# Side-chain edits to a minibinder against a Marinobacterium PqqD family protein

The target was an HPr-rel-A system PqqD family protein from Marinobacterium, possibly a single domain of it, and the binder was a 65-residue minibinder. All structures and binding outcomes here were predicted by computation, and none was measured in an experiment.

Target sequence: MDELRWYLDFSYAEASRRWQDGAVVFHPLSGDTFELNDLADHLLCCLDGQNPQTTESLIGQAAALYVEIEELPRIVGDTLHLLQECQLVRAL

Starting binder: MKELVEVKVPKEELKEFLTEASGREVTDEDLKNISKNIDGGKLPVRPLAVIVEKDKVIIQIYVEV

Structure prediction before any mutation:
Amino acid sequence: MDELRWYLDFSYAEASRRWQDGAVVFHPLSGDTFELNDLADHLLCCLDGQNPQTTESLIGQAAALYVEIEELPRIVGDTLHLLQECQLVRAL
Amino acid sequence: MKELVEVKVPKEELKEFLTEASGREVTDEDLKNISKNIDGGKLPVRPLAVIVEKDKVIIQIYVEV
């Protein structure tokens, strides 16, 4: 009950497009367009169409792809809070 | 030290995506305004400029190395 659970209130798959060098998302509710780094794109993909997930769950999913990142837990947490500030992710 | 990184996107693909996502026609001039929204300063390494060419859009990002 004390841990934040993250979720999306839109379809990231329908609102985003990625190319070799990066991803772009158009937020359908705010009308804003953002360029995203690989981690932000990955986290949004992990949340897309899913029940709300804890930060711990998302760290585990990121660790599968971002091997040898020493501060990965902090970086994932910081990225989620930045995405929340951009209204791309919400927390319960 | 900062290094310039360029994200290159095929222009017509970006326009098709944004037209579909927004529900309105997106012109070359609109792509320059999208650069300003992307550069809104909310993510650590934000694009500083969007360059619209004949066949591609170049999003310029400074990254710390």

The site lay largely across the target's strands, which offered the aromatic side chains of Trp19, Phe26 and Phe34 among polar ones such as Arg17, Thr33 and Glu35. Loops and helices bordered it.

In the starting model, binder Val9, Pro10, Glu13 and Leu14 gathered around target Trp19. Further along the binder's first helix, Phe17 lay against target Ala15, Ser16 and Arg17, while binder Ala21 and Ser22 met target Phe26. Binder Val7, Ile34, Ile38, Leu43 and Ile59 touched target Asp21, Thr33, Phe34, Leu82 and Glu35, respectively. Each candidate was made from the running best, initially this design, and compared with it.

## 1. A21V+Q60Y

A21V+Q60Y was predicted to destabilize the complex. Binder Ala21 had rested against target Phe26, whereas binder Gln60, in the fourth strand, had no steady partner on the target. The candidate could not be placed with confidence, so its new contacts were unknown. Valine is bulkier than alanine and less suited to a helix, which may have mattered, but the two edits could not be separated. Neither was kept.

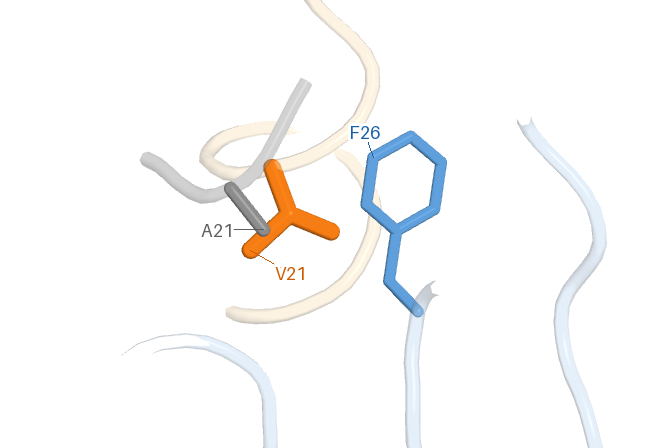
A21V is shown with target Phe26, with the old side chain in gray, the new one in orange and the target in blue. In every panel, a dashed line is a polar contact in that particular model; a bond that most other predictions lack is treated as absent in the text.

## 2. E13Q+F17W

The calculation disfavored E13Q+F17W. In the binder's first helix, Glu13 had touched and hydrogen-bonded to target Trp19, and binder Phe17 had covered target Ala15 through Arg17. Glutamine removed a charge, and tryptophan required room for a larger ring system. Either could have disturbed this patch, and no reliable arrangement emerged to show which.

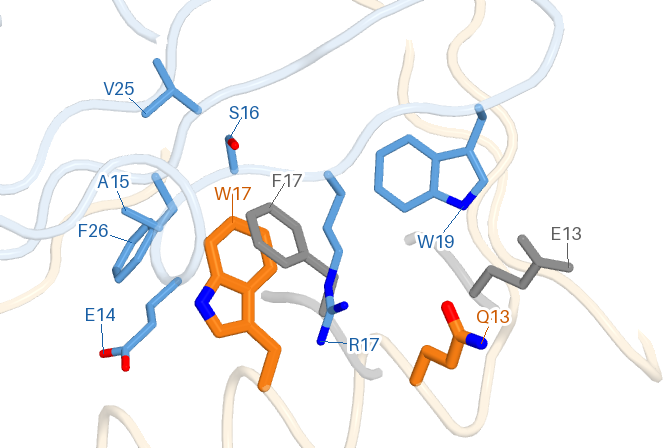
E13Q+F17W is shown with target residues including Ala15, Ser16, Arg17 and Trp19.

## 3. F17H+A21I

F17H+A21I scored below the running best. Histidine put a smaller, more polar ring where binder Phe17 had met target Ala15 through Arg17, and isoleucine added branched bulk where binder Ala21 had met target Phe26. Lost hydrophobic surface and crowding were both plausible costs, though the modelled complex was too uncertain to confirm either.

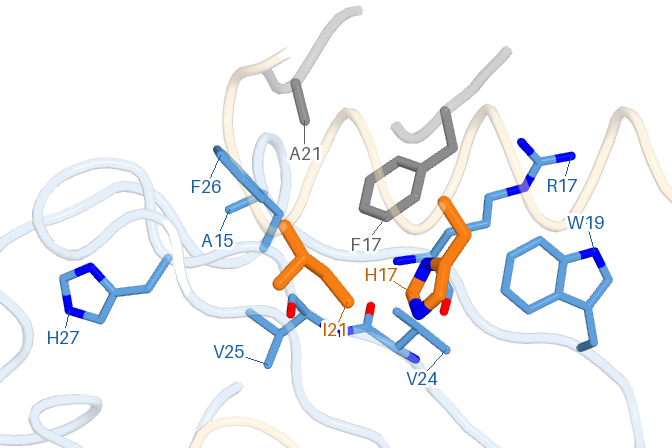
F17H+A21I is laid onto the earlier design's pose, near target residues including Ala15, Arg17 and Phe26.

## 4. A21L+P44S

Predicted affinity fell with A21L+P44S, and the binder's position became uncertain. Leucine suits a helix, so if position 21 was responsible, size beside target Phe26 would better explain all three replacements of binder Ala21. Each had come with a second edit, however. Here binder Pro44 had only grazed target Leu82, but exchanging it for serine could have loosened its loop.

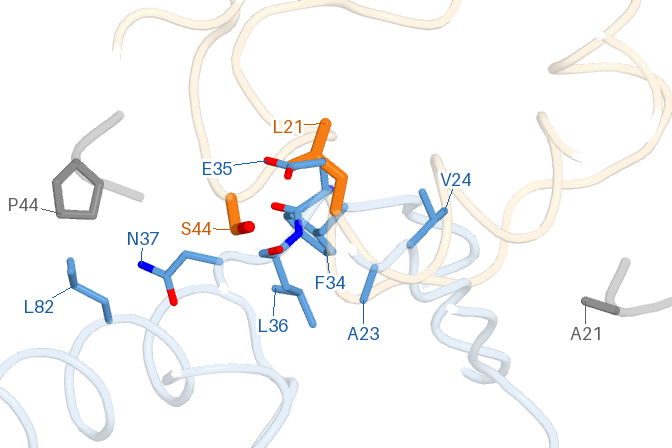
A21L+P44S is overlaid on the earlier design's pose, with target residues including Val24, Phe34 and Leu82.

## 5. V7Y+K42Y

V7Y+K42Y was predicted to be damaging. Val7, in the binder's first strand, had leaned on target Asp21, and Lys42, in a binder loop, had made only glancing contact with target Leu82. A large ring may have been hard to fit in place of the compact valine, but without a trustworthy structure neither tyrosine could be singled out.

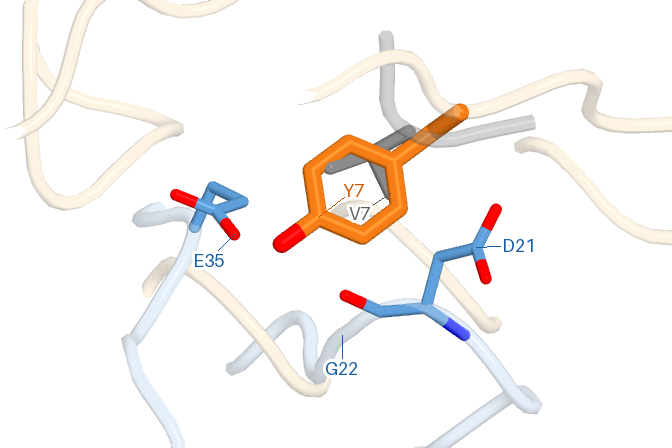
V7Y is laid onto the earlier design's pose beside target Asp21, Gly22 and Glu35.

## 6. I38S

The single edit I38S was disfavored by the calculation. Ile38, in the binder's second strand, had pressed against target Phe34. Serine is small and polar and offers an aromatic ring little surface. Although the candidate had no dependable placement, the result suggested that this position needed hydrophobic bulk.

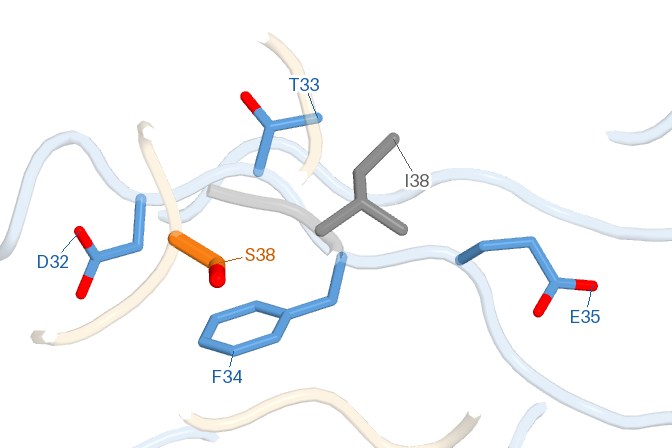
I38S is superimposed on the earlier design's pose with target Asp32, Thr33, Phe34 and Glu35.

## 7. I34K

I34K was predicted to destabilize the complex. Ile34, in a binder loop, had sat against target Thr33, and the lysine's contacts could not be established. A flexible, charged side chain was probably a poor substitute for a compact nonpolar one there. The starting design remained the running best.

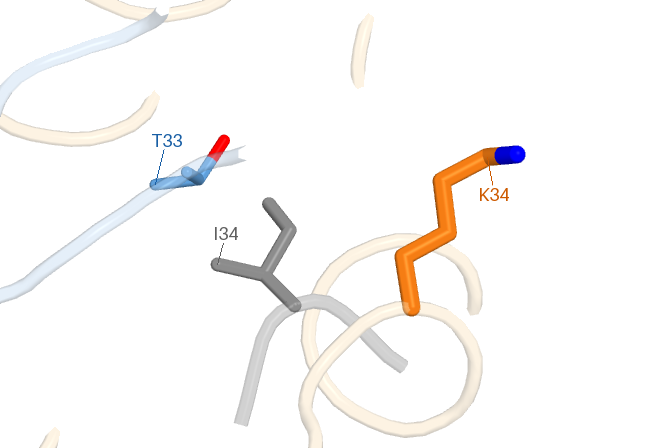
I34K is laid onto the earlier design's pose next to target Thr33.

## 8. S35F+I61Y

Predicted affinity rose with S35F+I61Y. Ser35, in a binder loop, had made no lasting contact, whereas phenylalanine there reached target Val24, Thr33, Phe34 and Glu35. In the binder's fourth strand, Ile61 had only brushed target Glu35, and the tyrosine hydrogen-bonded to it. Binder Lys36 also engaged, forming a salt bridge with target Asp32 and a backbone hydrogen bond with target Thr33.

The phenylalanine may have filled an empty patch and settled the neighboring strand, while tyrosine supplied a donor suited to an acidic partner. Their separate shares were unknown. Both edits were carried forward.

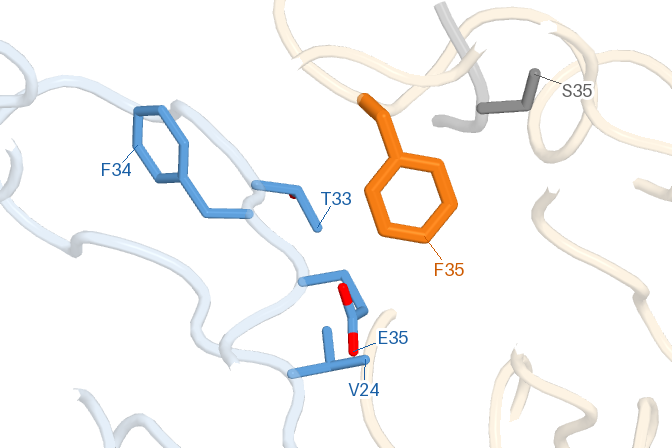
S35F is shown with target Val24, Thr33, Phe34 and Glu35.

## 9. N37V

N37V scored far below the running best. Binder Asn37, in the second strand, had no consistent contact with the target, and the valine candidate could not be positioned reliably. The contacts did not explain so large a loss, and the edit was not kept.

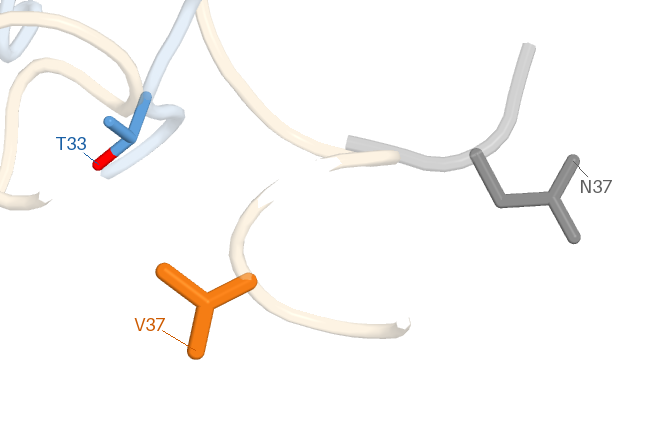
N37V is overlaid on the earlier design's pose near target Thr33.

## 10. V9L

V9L was predicted to be advantageous. In the binder's first strand, Val9 had touched target Trp19, and the longer leucine lay against target Gly22 instead. Elsewhere, binder Ile38 gained contact with target Leu83. Glycine leaves its backbone exposed, so leucine's extra reach may have given a closer fit and shifted how the binder sat. This candidate became the running best.

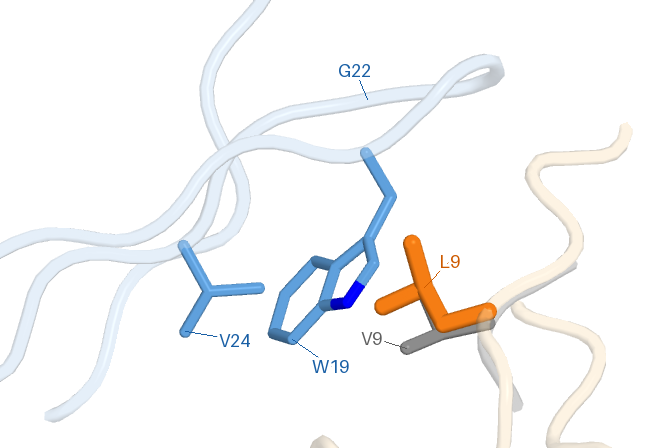
V9L is shown with target Trp19, Gly22 and Val24.

## 11. N37V

N37V, now made in the binder carrying Leu9, was predicted to stabilize the complex greatly. Like the asparagine before it, the valine hardly reached target Glu35. The gains appeared at its neighbor, binder Ile38, which settled against target Phe34 and formed backbone-to-backbone hydrogen bonds with target Glu35 and Asn37.

Valine favors an extended backbone and may have helped the binder's strand pair with the target's. That could not be the whole explanation, because the same edit had been strongly disfavored in candidate 9. The two backgrounds differed only by V9L, suggesting that valine helped only once the binder was suitably seated. The edit was carried forward.

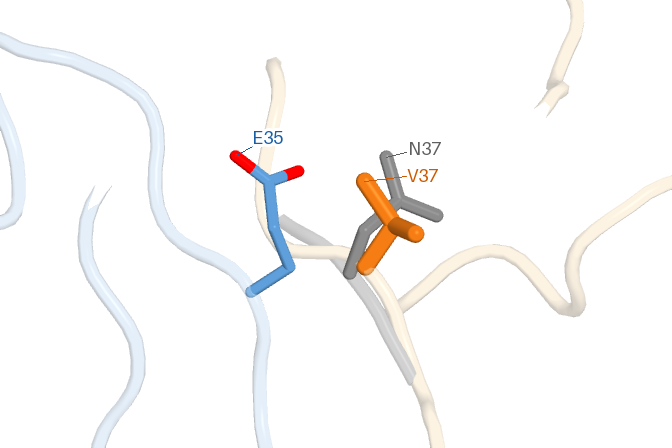
N37V is shown beside target Glu35.

## 12. L14H

Predicted affinity fell sharply with L14H. Leu14, in the binder's first helix, had nestled against target Trp19 and Val24, and histidine kept both partners. However, binder Val7 and Leu9 lost their contacts with target Asp21 and Gly22, while binder Leu18 and Pro44 gained contacts with target Thr33 and Leu82. A polar ring in this hydrophobic cluster was probably costly to bury and may have displaced the first strand. Leucine was retained.

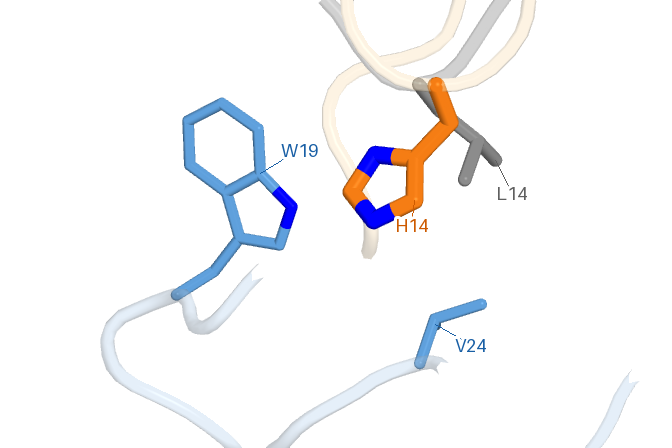
L14H is shown with target Trp19 and Val24.

## 13. L18M

The calculation disfavored L18M. Leu18, also in the binder's first helix, had skimmed target Val24, Phe26 and Thr33. Methionine made fuller contact with the latter two, but binder Leu14 lost its contact with target Val24. The longer, more flexible chain may have improved its own fit at a neighbor's expense, and it was not adopted.

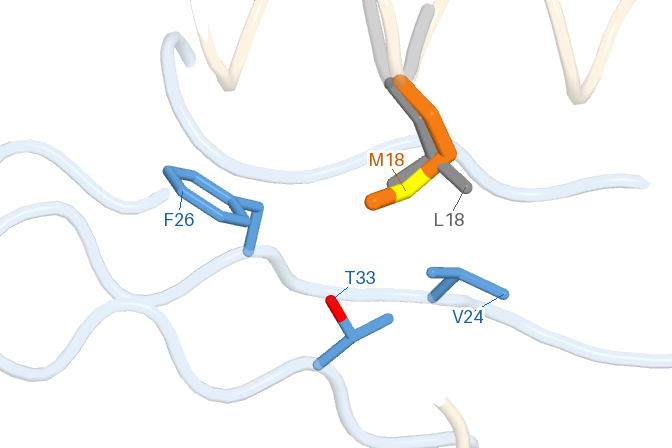
L18M is shown with target Val24, Phe26 and Thr33.

## 14. F35Q

F35Q was predicted to be severely damaging. In the running best, binder Phe35 covered target Val24 and Thr33. Glutamine instead touched target Phe34 and made backbone hydrogen bonds with target Thr33 and Glu35. Binder Lys36 switched its salt bridge from target Asp32 to Glu35, and lost both its backbone bond to target Thr33 and its contact with target Phe34.

The new polar bonds apparently could not make up for the missing ring and the rearranged strand. This single edit supported a role for Phe35 itself, which stayed.

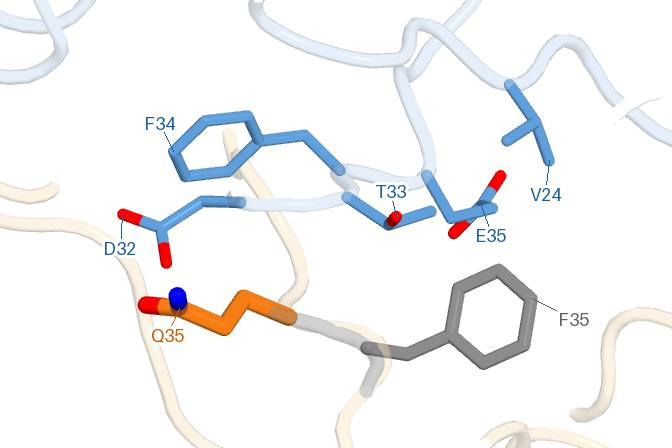
F35Q is shown with target Val24 and Asp32 through Glu35.

## 15. K36I

K36I scored below the running best. At this position in the binder's second strand, isoleucine preserved the backbone bonds to target Thr33 and Glu35 and the contact with target Phe34. Only the salt bridge to target Asp32 disappeared, making the charge pair the likely reason that lysine was preferred.

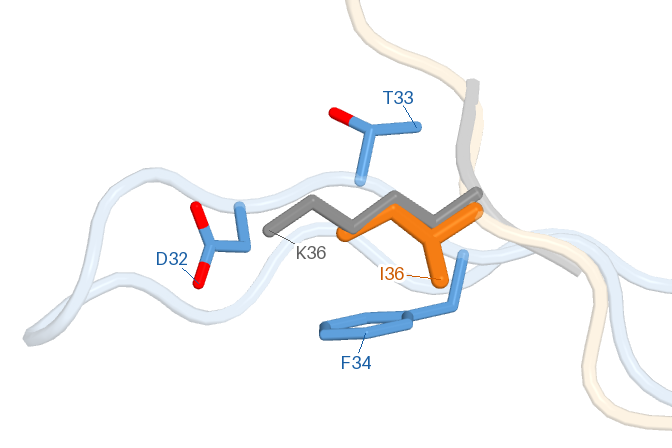
K36I is shown with target Asp32, Thr33 and Phe34.

## 16. E13Y

E13Y was predicted to be tolerated, scoring about level with the running best. Glu13, in the binder's first helix, had formed a salt bridge with target Arg17 and had both touched and hydrogen-bonded to target Trp19. Tyrosine lost the polar bonds but still lay against the tryptophan, where its broad ring may have compensated. The running best was unchanged.

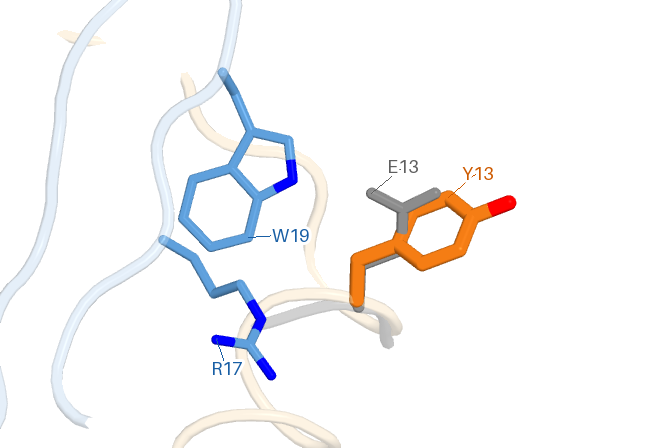
E13Y is shown with target Arg17 and Trp19.

## The final design

The overall best was candidate 11, which carried V9L+S35F+N37V+I61Y. It scored far above the starting design, and its interface was predicted with confidence.

Final binder: MKELVEVKLPKEELKEFLTEASGREVTDEDLKNIFKVIDGGKLPVRPLAVIVEKDKVIIQYYVEV

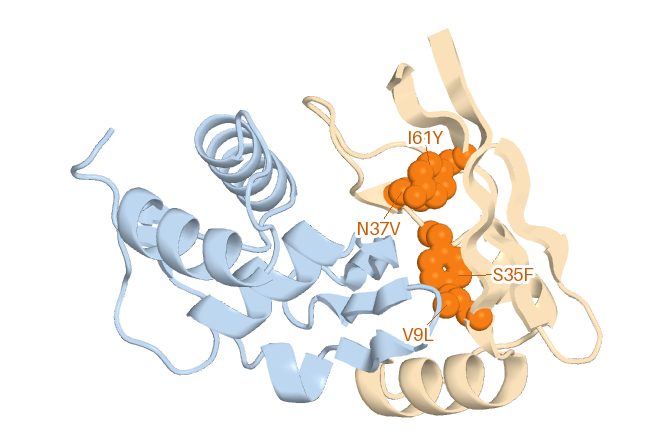
The whole final complex is shown with the target in pale blue, the binder in pale orange and the side chains that differ from the start as orange spheres.

## What this target wanted from a binder

The predictions favored a binder strand paired backbone to backbone with target Thr33 through Asn37. Along it, they preferred an aromatic ring at binder position 35 over target Val24 and Thr33, and a positive charge at binder position 36 beside target Asp32. Binder Ile38 supplied hydrophobic bulk against target Phe34, Leu36, Leu82, Leu83 and Cys86. Valine at binder position 37 was favored only with Leu9 present. Binder Tyr61 was never tested alone, and its hydrogen bond was not among the final contacts.

Around target Trp19, Gly22 and Val24, the predictions favored nonpolar side chains, with leucine at binder positions 9 and 14 and Pro10 and Phe17 completing the cluster. Binder position 13 accepted glutamate or tyrosine, and position 18 did better with leucine than methionine.

The predictions argued against polar replacements at binder positions 14, 34, 35 and 38, and against removing the charge at 36. Enlarging binder Val7 or Ala21 and replacing Phe17 also looked unfavorable, though that evidence came only from paired edits. New contacts did not raise predicted affinity when they came at the expense of those made by neighboring residues.